Target, a probable chorismate pyruvate-lyase from Aliidiomarina: MVPNWQEPAQRIHGNLSSWLLDPGSLTAKLKGLSQSFHVELLFQREQACQPHEMDFLDINPNTPTLVREVLLHCDQTPWVYARSVIPLTALSAADQTLAKMGTNPLGEQLFTRAGIQPGRIQVASFGPQTRPGRLNTRYFQTKETLWGRRRLFHLQQGAISVAEVFLSPSPCYAKGST

Starting design, a 76-residue minibinder: MDSLEFLQLLLKGLTKKELIKAYKEAYTGIPAFTKIGEMTREELEDNIIDWFVYNDIFDRYSNEEIKRILEKAYKN

The binder's third helix lies against the target's Gln129, Arg131, Arg134 and Arg138, near the target's N-terminus. The preceding binder loop meets target residues 45–48 and 61–64. All structures and binding changes described here are computed, not measured.

## Mutant 1

Problem: Binder Asn47 has no stable contact, while Tyr54, also in the third helix, rests on target Val2. What does Asn47Thr + Tyr54Glu do?

Solution: The mutant is predicted to bind more weakly than the starting design. Thr47 grazes target Arg131, and Glu54 keeps the Val2 contact while hydrogen bonding to target Gln50. Losing the aromatic ring may outweigh that bond, but neither substitution is tested alone.

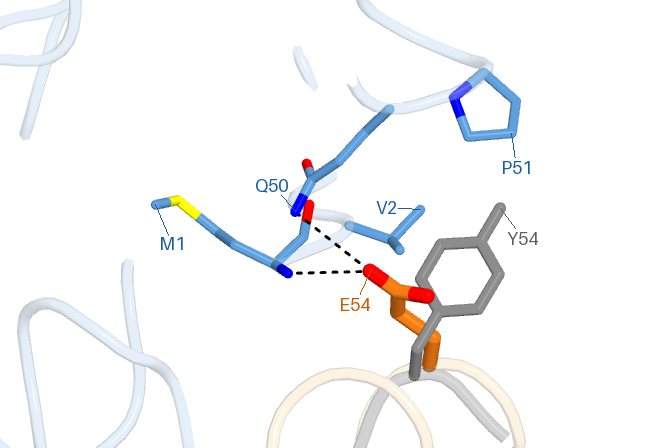
Tyr54Glu near target Val2 and Gln50, with the old side chain gray, the new one orange and target residues blue. Throughout, dashed lines are the polar contacts of just the one model drawn; some don't hold up in repeat predictions, and the text doesn't count them.

## Mutant 2

Problem: In the third helix, binder Asp46 forms salt bridges with target Arg131, Arg134 and Arg138. What follows from Asp46Asn?

Solution: It is expected to hurt greatly, and no reliable pose emerges. Removing a negative charge beside these arginines is a plausible cost, at least in this sequence background.

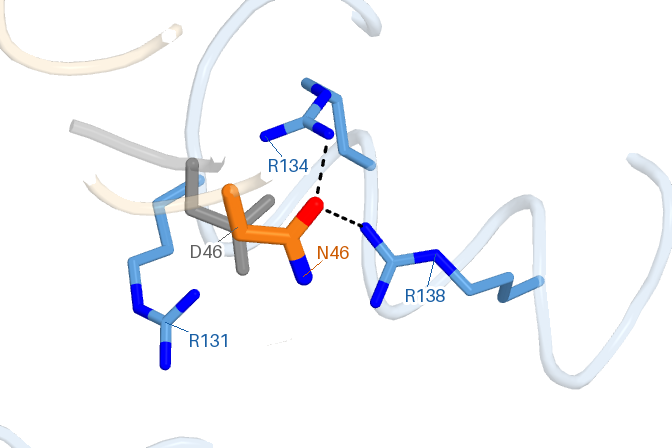
Asp46Asn with target Arg131, Arg134 and Arg138.

## Mutant 3

Problem: One turn along, binder Asp50 makes a salt bridge with target Arg134. How does Asp50Asn fare?

Solution: Predicted binding is far weaker, and the binder cannot be placed with confidence. Asparagine keeps the size of aspartate, so the missing charge is the likely cause.

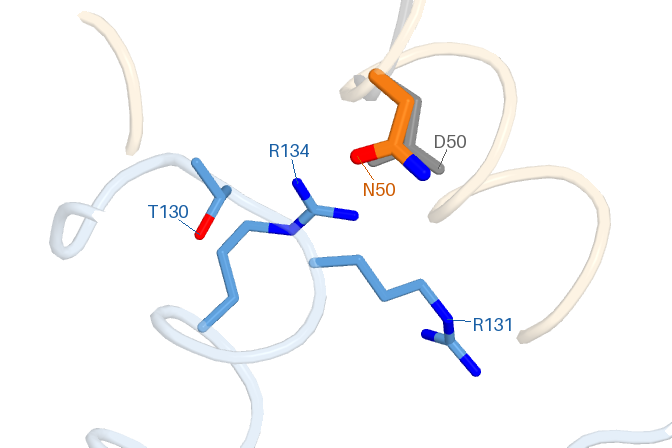
Asp50Asn laid onto the earlier pose, beside target Arg131 and Arg134.

## Mutant 4

Problem: What if Asp50Arg reverses the charge of that same partner of target Arg134?

Solution: This mutant is predicted to bind much more weakly, with no dependable pose. Arginine probably repels the target's arginines, though the asparagine result suggests that losing the acid is damaging enough.

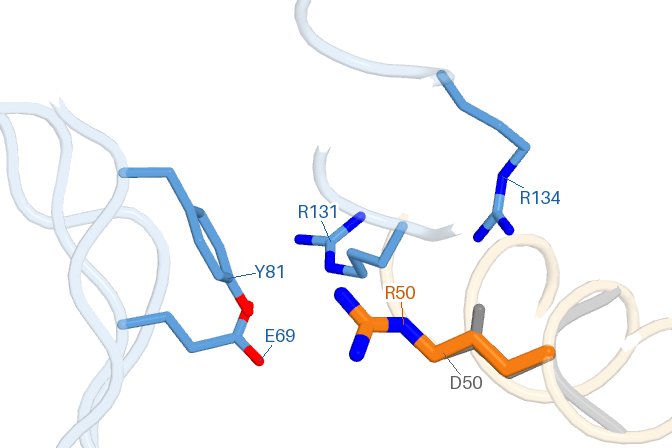
Asp50Arg overlaid on the earlier pose, with target Glu69, Tyr81, Arg131 and Arg134.

## Mutant 5

Problem: Binder Asn55, at the end of the third helix, only brushes target Met1. Does Asn55Val matter?

Solution: The substitution is expected to hurt. Val55 has no lasting contact, so the interface explains little. Valine's branched side chain may suit this helix end poorly.

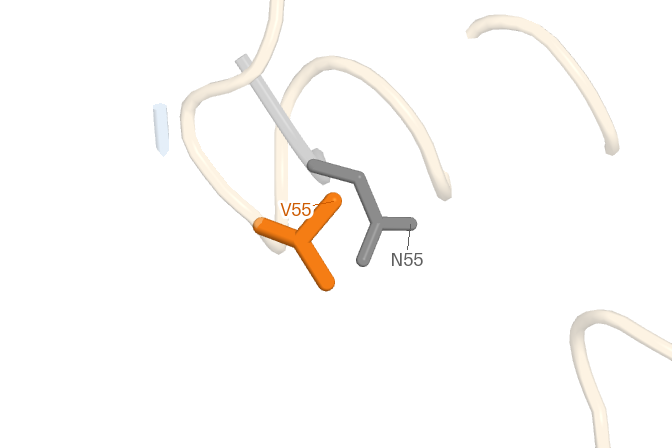
Asn55Val, with no target residue close enough to draw.

## Mutant 6

Problem: In the binder loop, Thr34 lies against target Gln47 and hydrogen bonds to the Ala48 backbone, while Met39 skims target Arg45. What comes of Thr34His + Met39Ala?

Solution: Weaker binding is predicted. His34 just reaches target Glu46, and Ala39 holds no contact. Binder Phe33 gains target Arg45 but leaves Gln47, Ala48 and Asn62. Threonine's hydrogen bond may position the loop, although Met39Ala could share the blame.

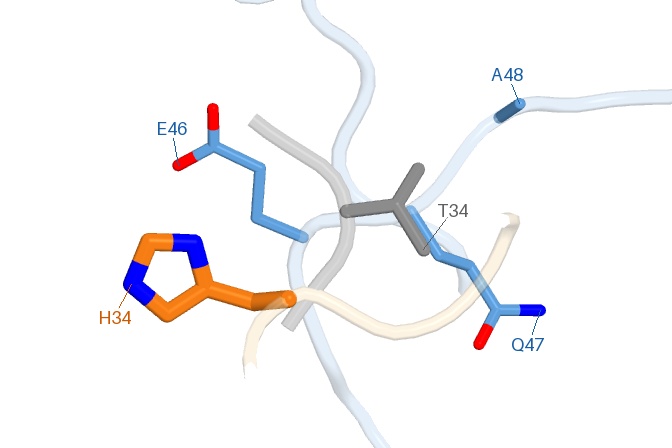
Thr34His with target Glu46, Gln47 and Ala48.

## Mutant 7

Problem: Asp46Glu lengthens the binder acid that pairs with target Arg131, Arg134 and Arg138. What is the effect?

Solution: Predicted binding is about the same, and the starting design remains the current lead. Of those arginines, Glu46 holds only Arg134, while binder Glu38 gains a salt bridge with target Arg45. The gain may offset the losses.

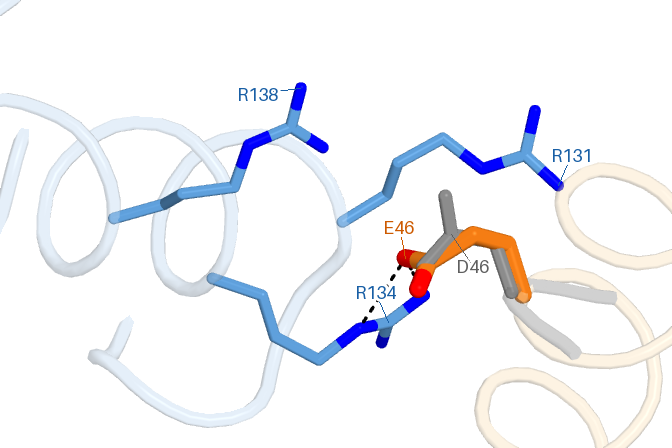
Asp46Glu beside target Arg131, Arg134 and Arg138.

## Mutant 8

Problem: Binder loop residues Lys35 and Glu38 lightly touch target Glu46 and Arg45, respectively. How does Lys35Ile + Glu38Tyr compare?

Solution: It is expected to make little difference and is not kept. Ile35 has no persistent contact, and Tyr38 only grazes Arg45. Both side chains seem peripheral, though opposing effects could cancel.

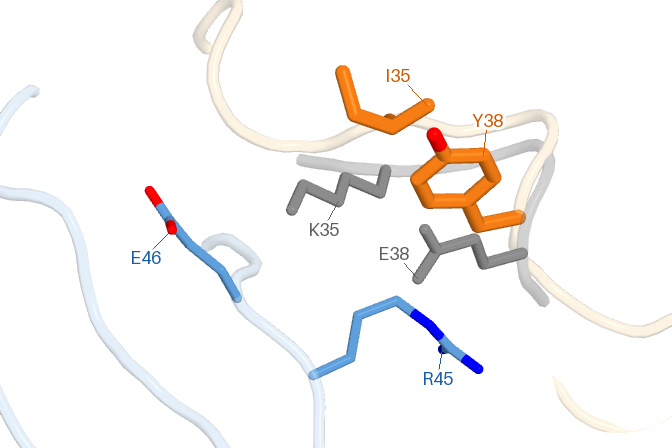
Lys35Ile + Glu38Tyr near target Arg45 and Glu46.

## Mutant 9

Problem: What happens when Glu38Asp shortens the binder acid at the fringe of target Arg45?

Solution: The mutant is predicted to bind more weakly. Asp38 loses touch with the target. Binder Thr34 now meets Arg45, but its hydrogen bond to target Ala48 disappears, as does binder Pro31's packing there. Since tyrosine is tolerated in mutant 8, a disturbed loop is a likelier reason than a need for charge pairing.

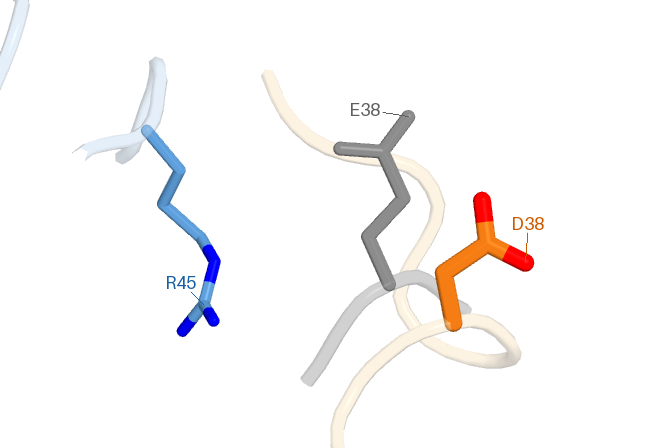
Glu38Asp with target Arg45.

## Mutant 10

Problem: Binder Glu43, in the third helix, forms a salt bridge with target Arg45. What does Glu43Asp change?

Solution: Computed binding is essentially unchanged, so the current lead stays. The pose shifts, and Asp43 pairs with target Arg131 instead. Binder Tyr23 picks up target Arg45 and Gln47, while losses include binder Asp2's salt bridge with target Lys143. These trades appear to balance.

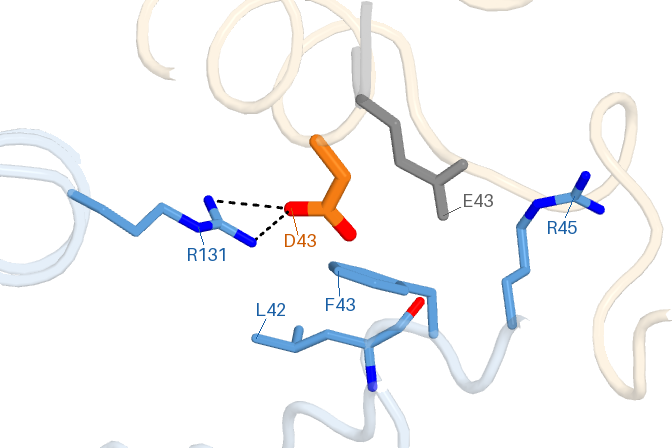
Glu43Asp with target Phe43, Arg45 and Arg131.

## Mutant 11

Problem: Pro31 in the binder loop sits against target Ala48. How does Pro31Gly fare?

Solution: It is predicted to bind more tightly and becomes the current lead. The backbone of Gly31 hydrogen bonds to that of target Pro61. Glycine has the backbone NH that proline lacks, plus more freedom to turn, which probably lets the two loops fit together.

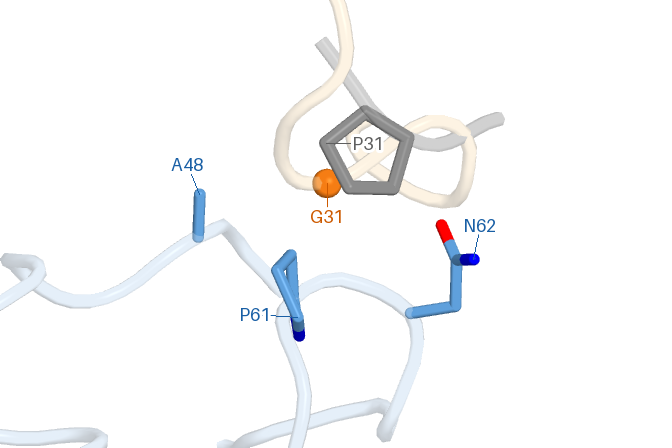
Pro31Gly near target Ala48, Pro61 and Asn62.

## Mutant 12

Problem: In the current lead, binder loop residue Ile30 brushes target Ala48, Cys49, Pro51, Met54 and Pro61. Binder Asp46 holds target Arg134 by a salt bridge and a backbone hydrogen bond. What does Ile30Tyr + Asp46Asn do?

Solution: The pair is expected to hurt severely and yields no trustworthy pose. Tyrosine may crowd the site, but Asp46Asn alone has a similar effect in mutant 2, so the ring's role is unclear.

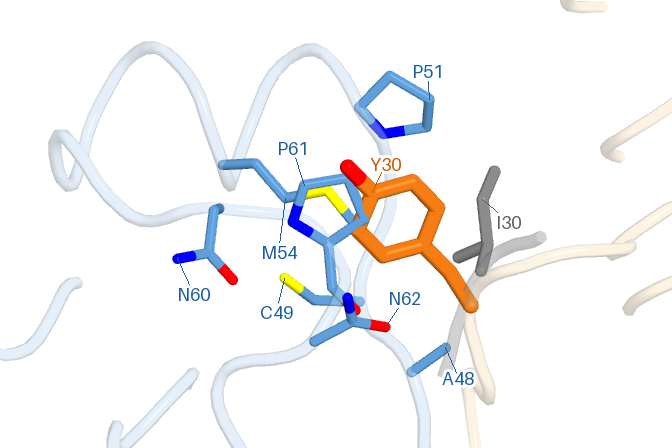
Ile30Tyr laid onto the earlier pose, among target Ala48, Pro51, Met54 and Pro61.

## Mutant 13

Problem: Binder Asp46 pairs with target Arg134, and Tyr54 now rests on target Val2 and His52. What about Asp46Asn + Tyr54Glu?

Solution: Binding is predicted to be far weaker than for the current lead, and the pose is uncertain. Giving up a salt bridge and aromatic packing together may be responsible, but their shares cannot be separated.

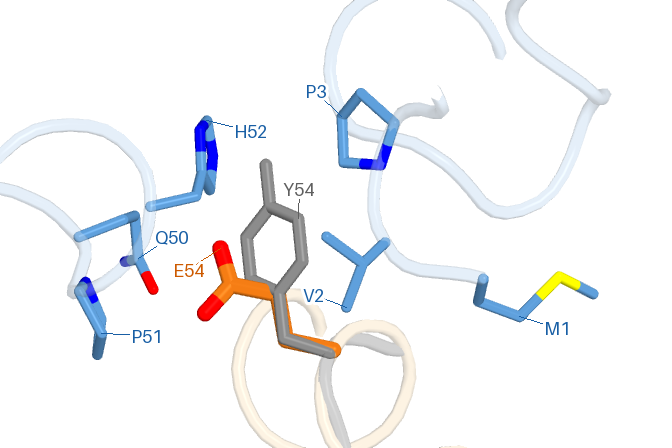
Tyr54Glu overlaid on the earlier pose, near target Val2, Gln50 and His52.

## Mutant 14

Problem: Val53 in the binder's third helix nestles against target Met1, Gln129 and Thr130. In the following loop, Asp56 skims target Met1 and Val2. How does Val53Ile + Asp56Tyr compare?

Solution: This mutant is predicted to bind much more weakly. Both new residues contact Val2, and Ile53 keeps Gln129. Binder Asn47 gains hydrogen bonds, yet binder Asp2 loses target Lys143, Phe33 loses Glu46, and Phe58 loses Gln129. Extra bulk at either position may nudge the binder off its seat.

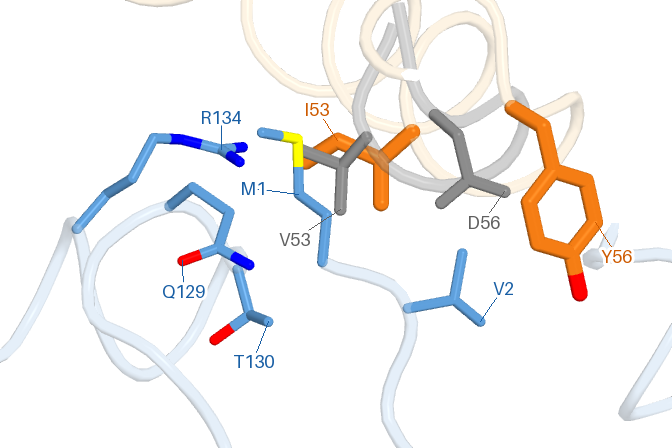
Val53Ile + Asp56Tyr with target Met1, Val2, Gln129 and Thr130.

## Mutant 15

Problem: Binder Asp46 has its salt bridge with target Arg134, while Asn55 makes no stable contact in the current lead. What results from Asp46Asn + Asn55Arg?

Solution: The combination is expected to help, and it joins Pro31Gly in the current lead. Asn46 lies against target Arg131 and hydrogen bonds to Arg134 through both side chain and backbone. Arg55 finds no steady partner, and binder Asp50 loses the packing and salt bridge it makes with Arg131 in the previous lead.

Every other mutant carrying Asp46Asn fares far worse, so Arg55 apparently changes how well it is tolerated. The contacts do not show how, though an effect on the helix end or on overall charge is possible.

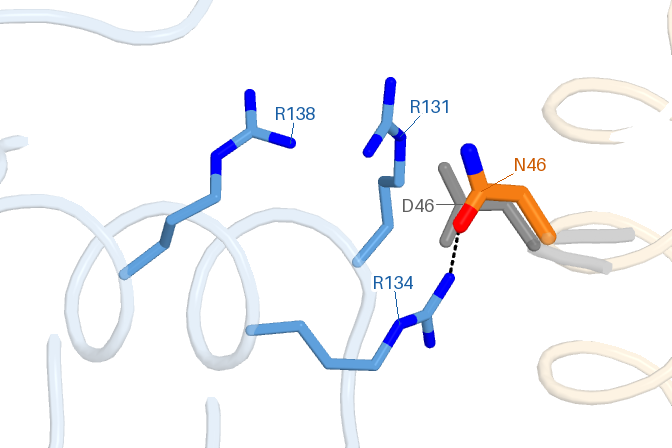
Asp46Asn beside target Arg131, Arg134 and Arg138.

## Mutant 16

Problem: The backbone of binder loop residue Ala32 hydrogen bonds to target Asn62. What does Ala32Pro do?

Solution: Much weaker binding is predicted, with no reliable pose. Proline removes the backbone NH and stiffens the chain, either of which could spoil the fit against Asn62.

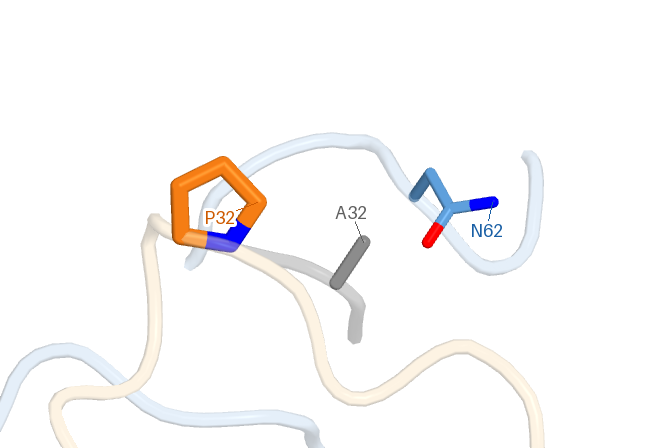
Ala32Pro laid onto the earlier pose, next to target Asn62.

## The final design

The best design is mutant 15, carrying Pro31Gly + Asp46Asn + Asn55Arg. It is predicted to bind far more tightly than the starting design, with a confidently modelled interface.

Final sequence: MDSLEFLQLLLKGLTKKELIKAYKEAYTGIGAFTKIGEMTREELENNIIDWFVYRDIFDRYSNEEIKRILEKAYKN

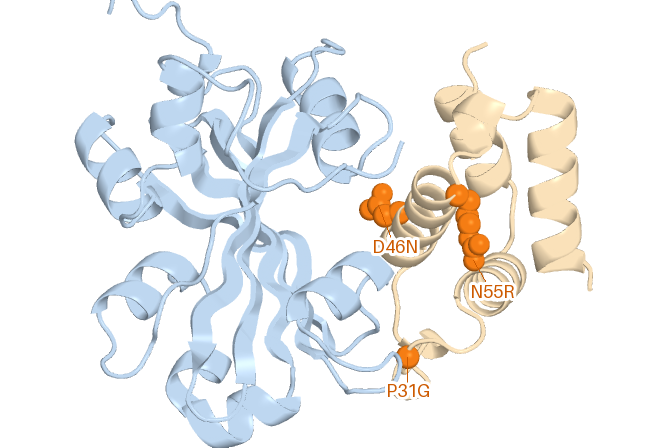
The final complex, with the target pale blue, the binder pale orange and the side chains that differ from the start as orange spheres.

## What this target wants

The predictions favor acids along the third helix, facing the target's arginines. Binder Asp50 against target Arg134 is the clearest case, supported by Glu42 against Arg138 and Glu43 against Arg45. Position 46 suits a polar partner for Arg134. Either acid serves, while asparagine is favored only in the design that also has Gly31 and Arg55.

In the binder loop, the predictions favor a backbone free to hydrogen bond with target Pro61 and Asn62, as Gly31 and Ala32 provide. Beside them, aromatic Phe33 spreads over target Gln47 and residues 62–64, and small, polar Thr34 bonds to the Ala48 backbone. Elsewhere, the binder's hydrophobic Leu4, Ile49, Val53 and Phe58 cover the surface around target Gln129 and Arg134, and Asp2 pairs with target Lys143.

The predictions disfavor a neutral amide or positive charge at binder position 50, proline at 32, aspartate at 38 and valine at 55. Tyr54Glu, Thr34His, Ile30Tyr and added bulk at 53 and 56 also warrant caution, although each appears only in combination.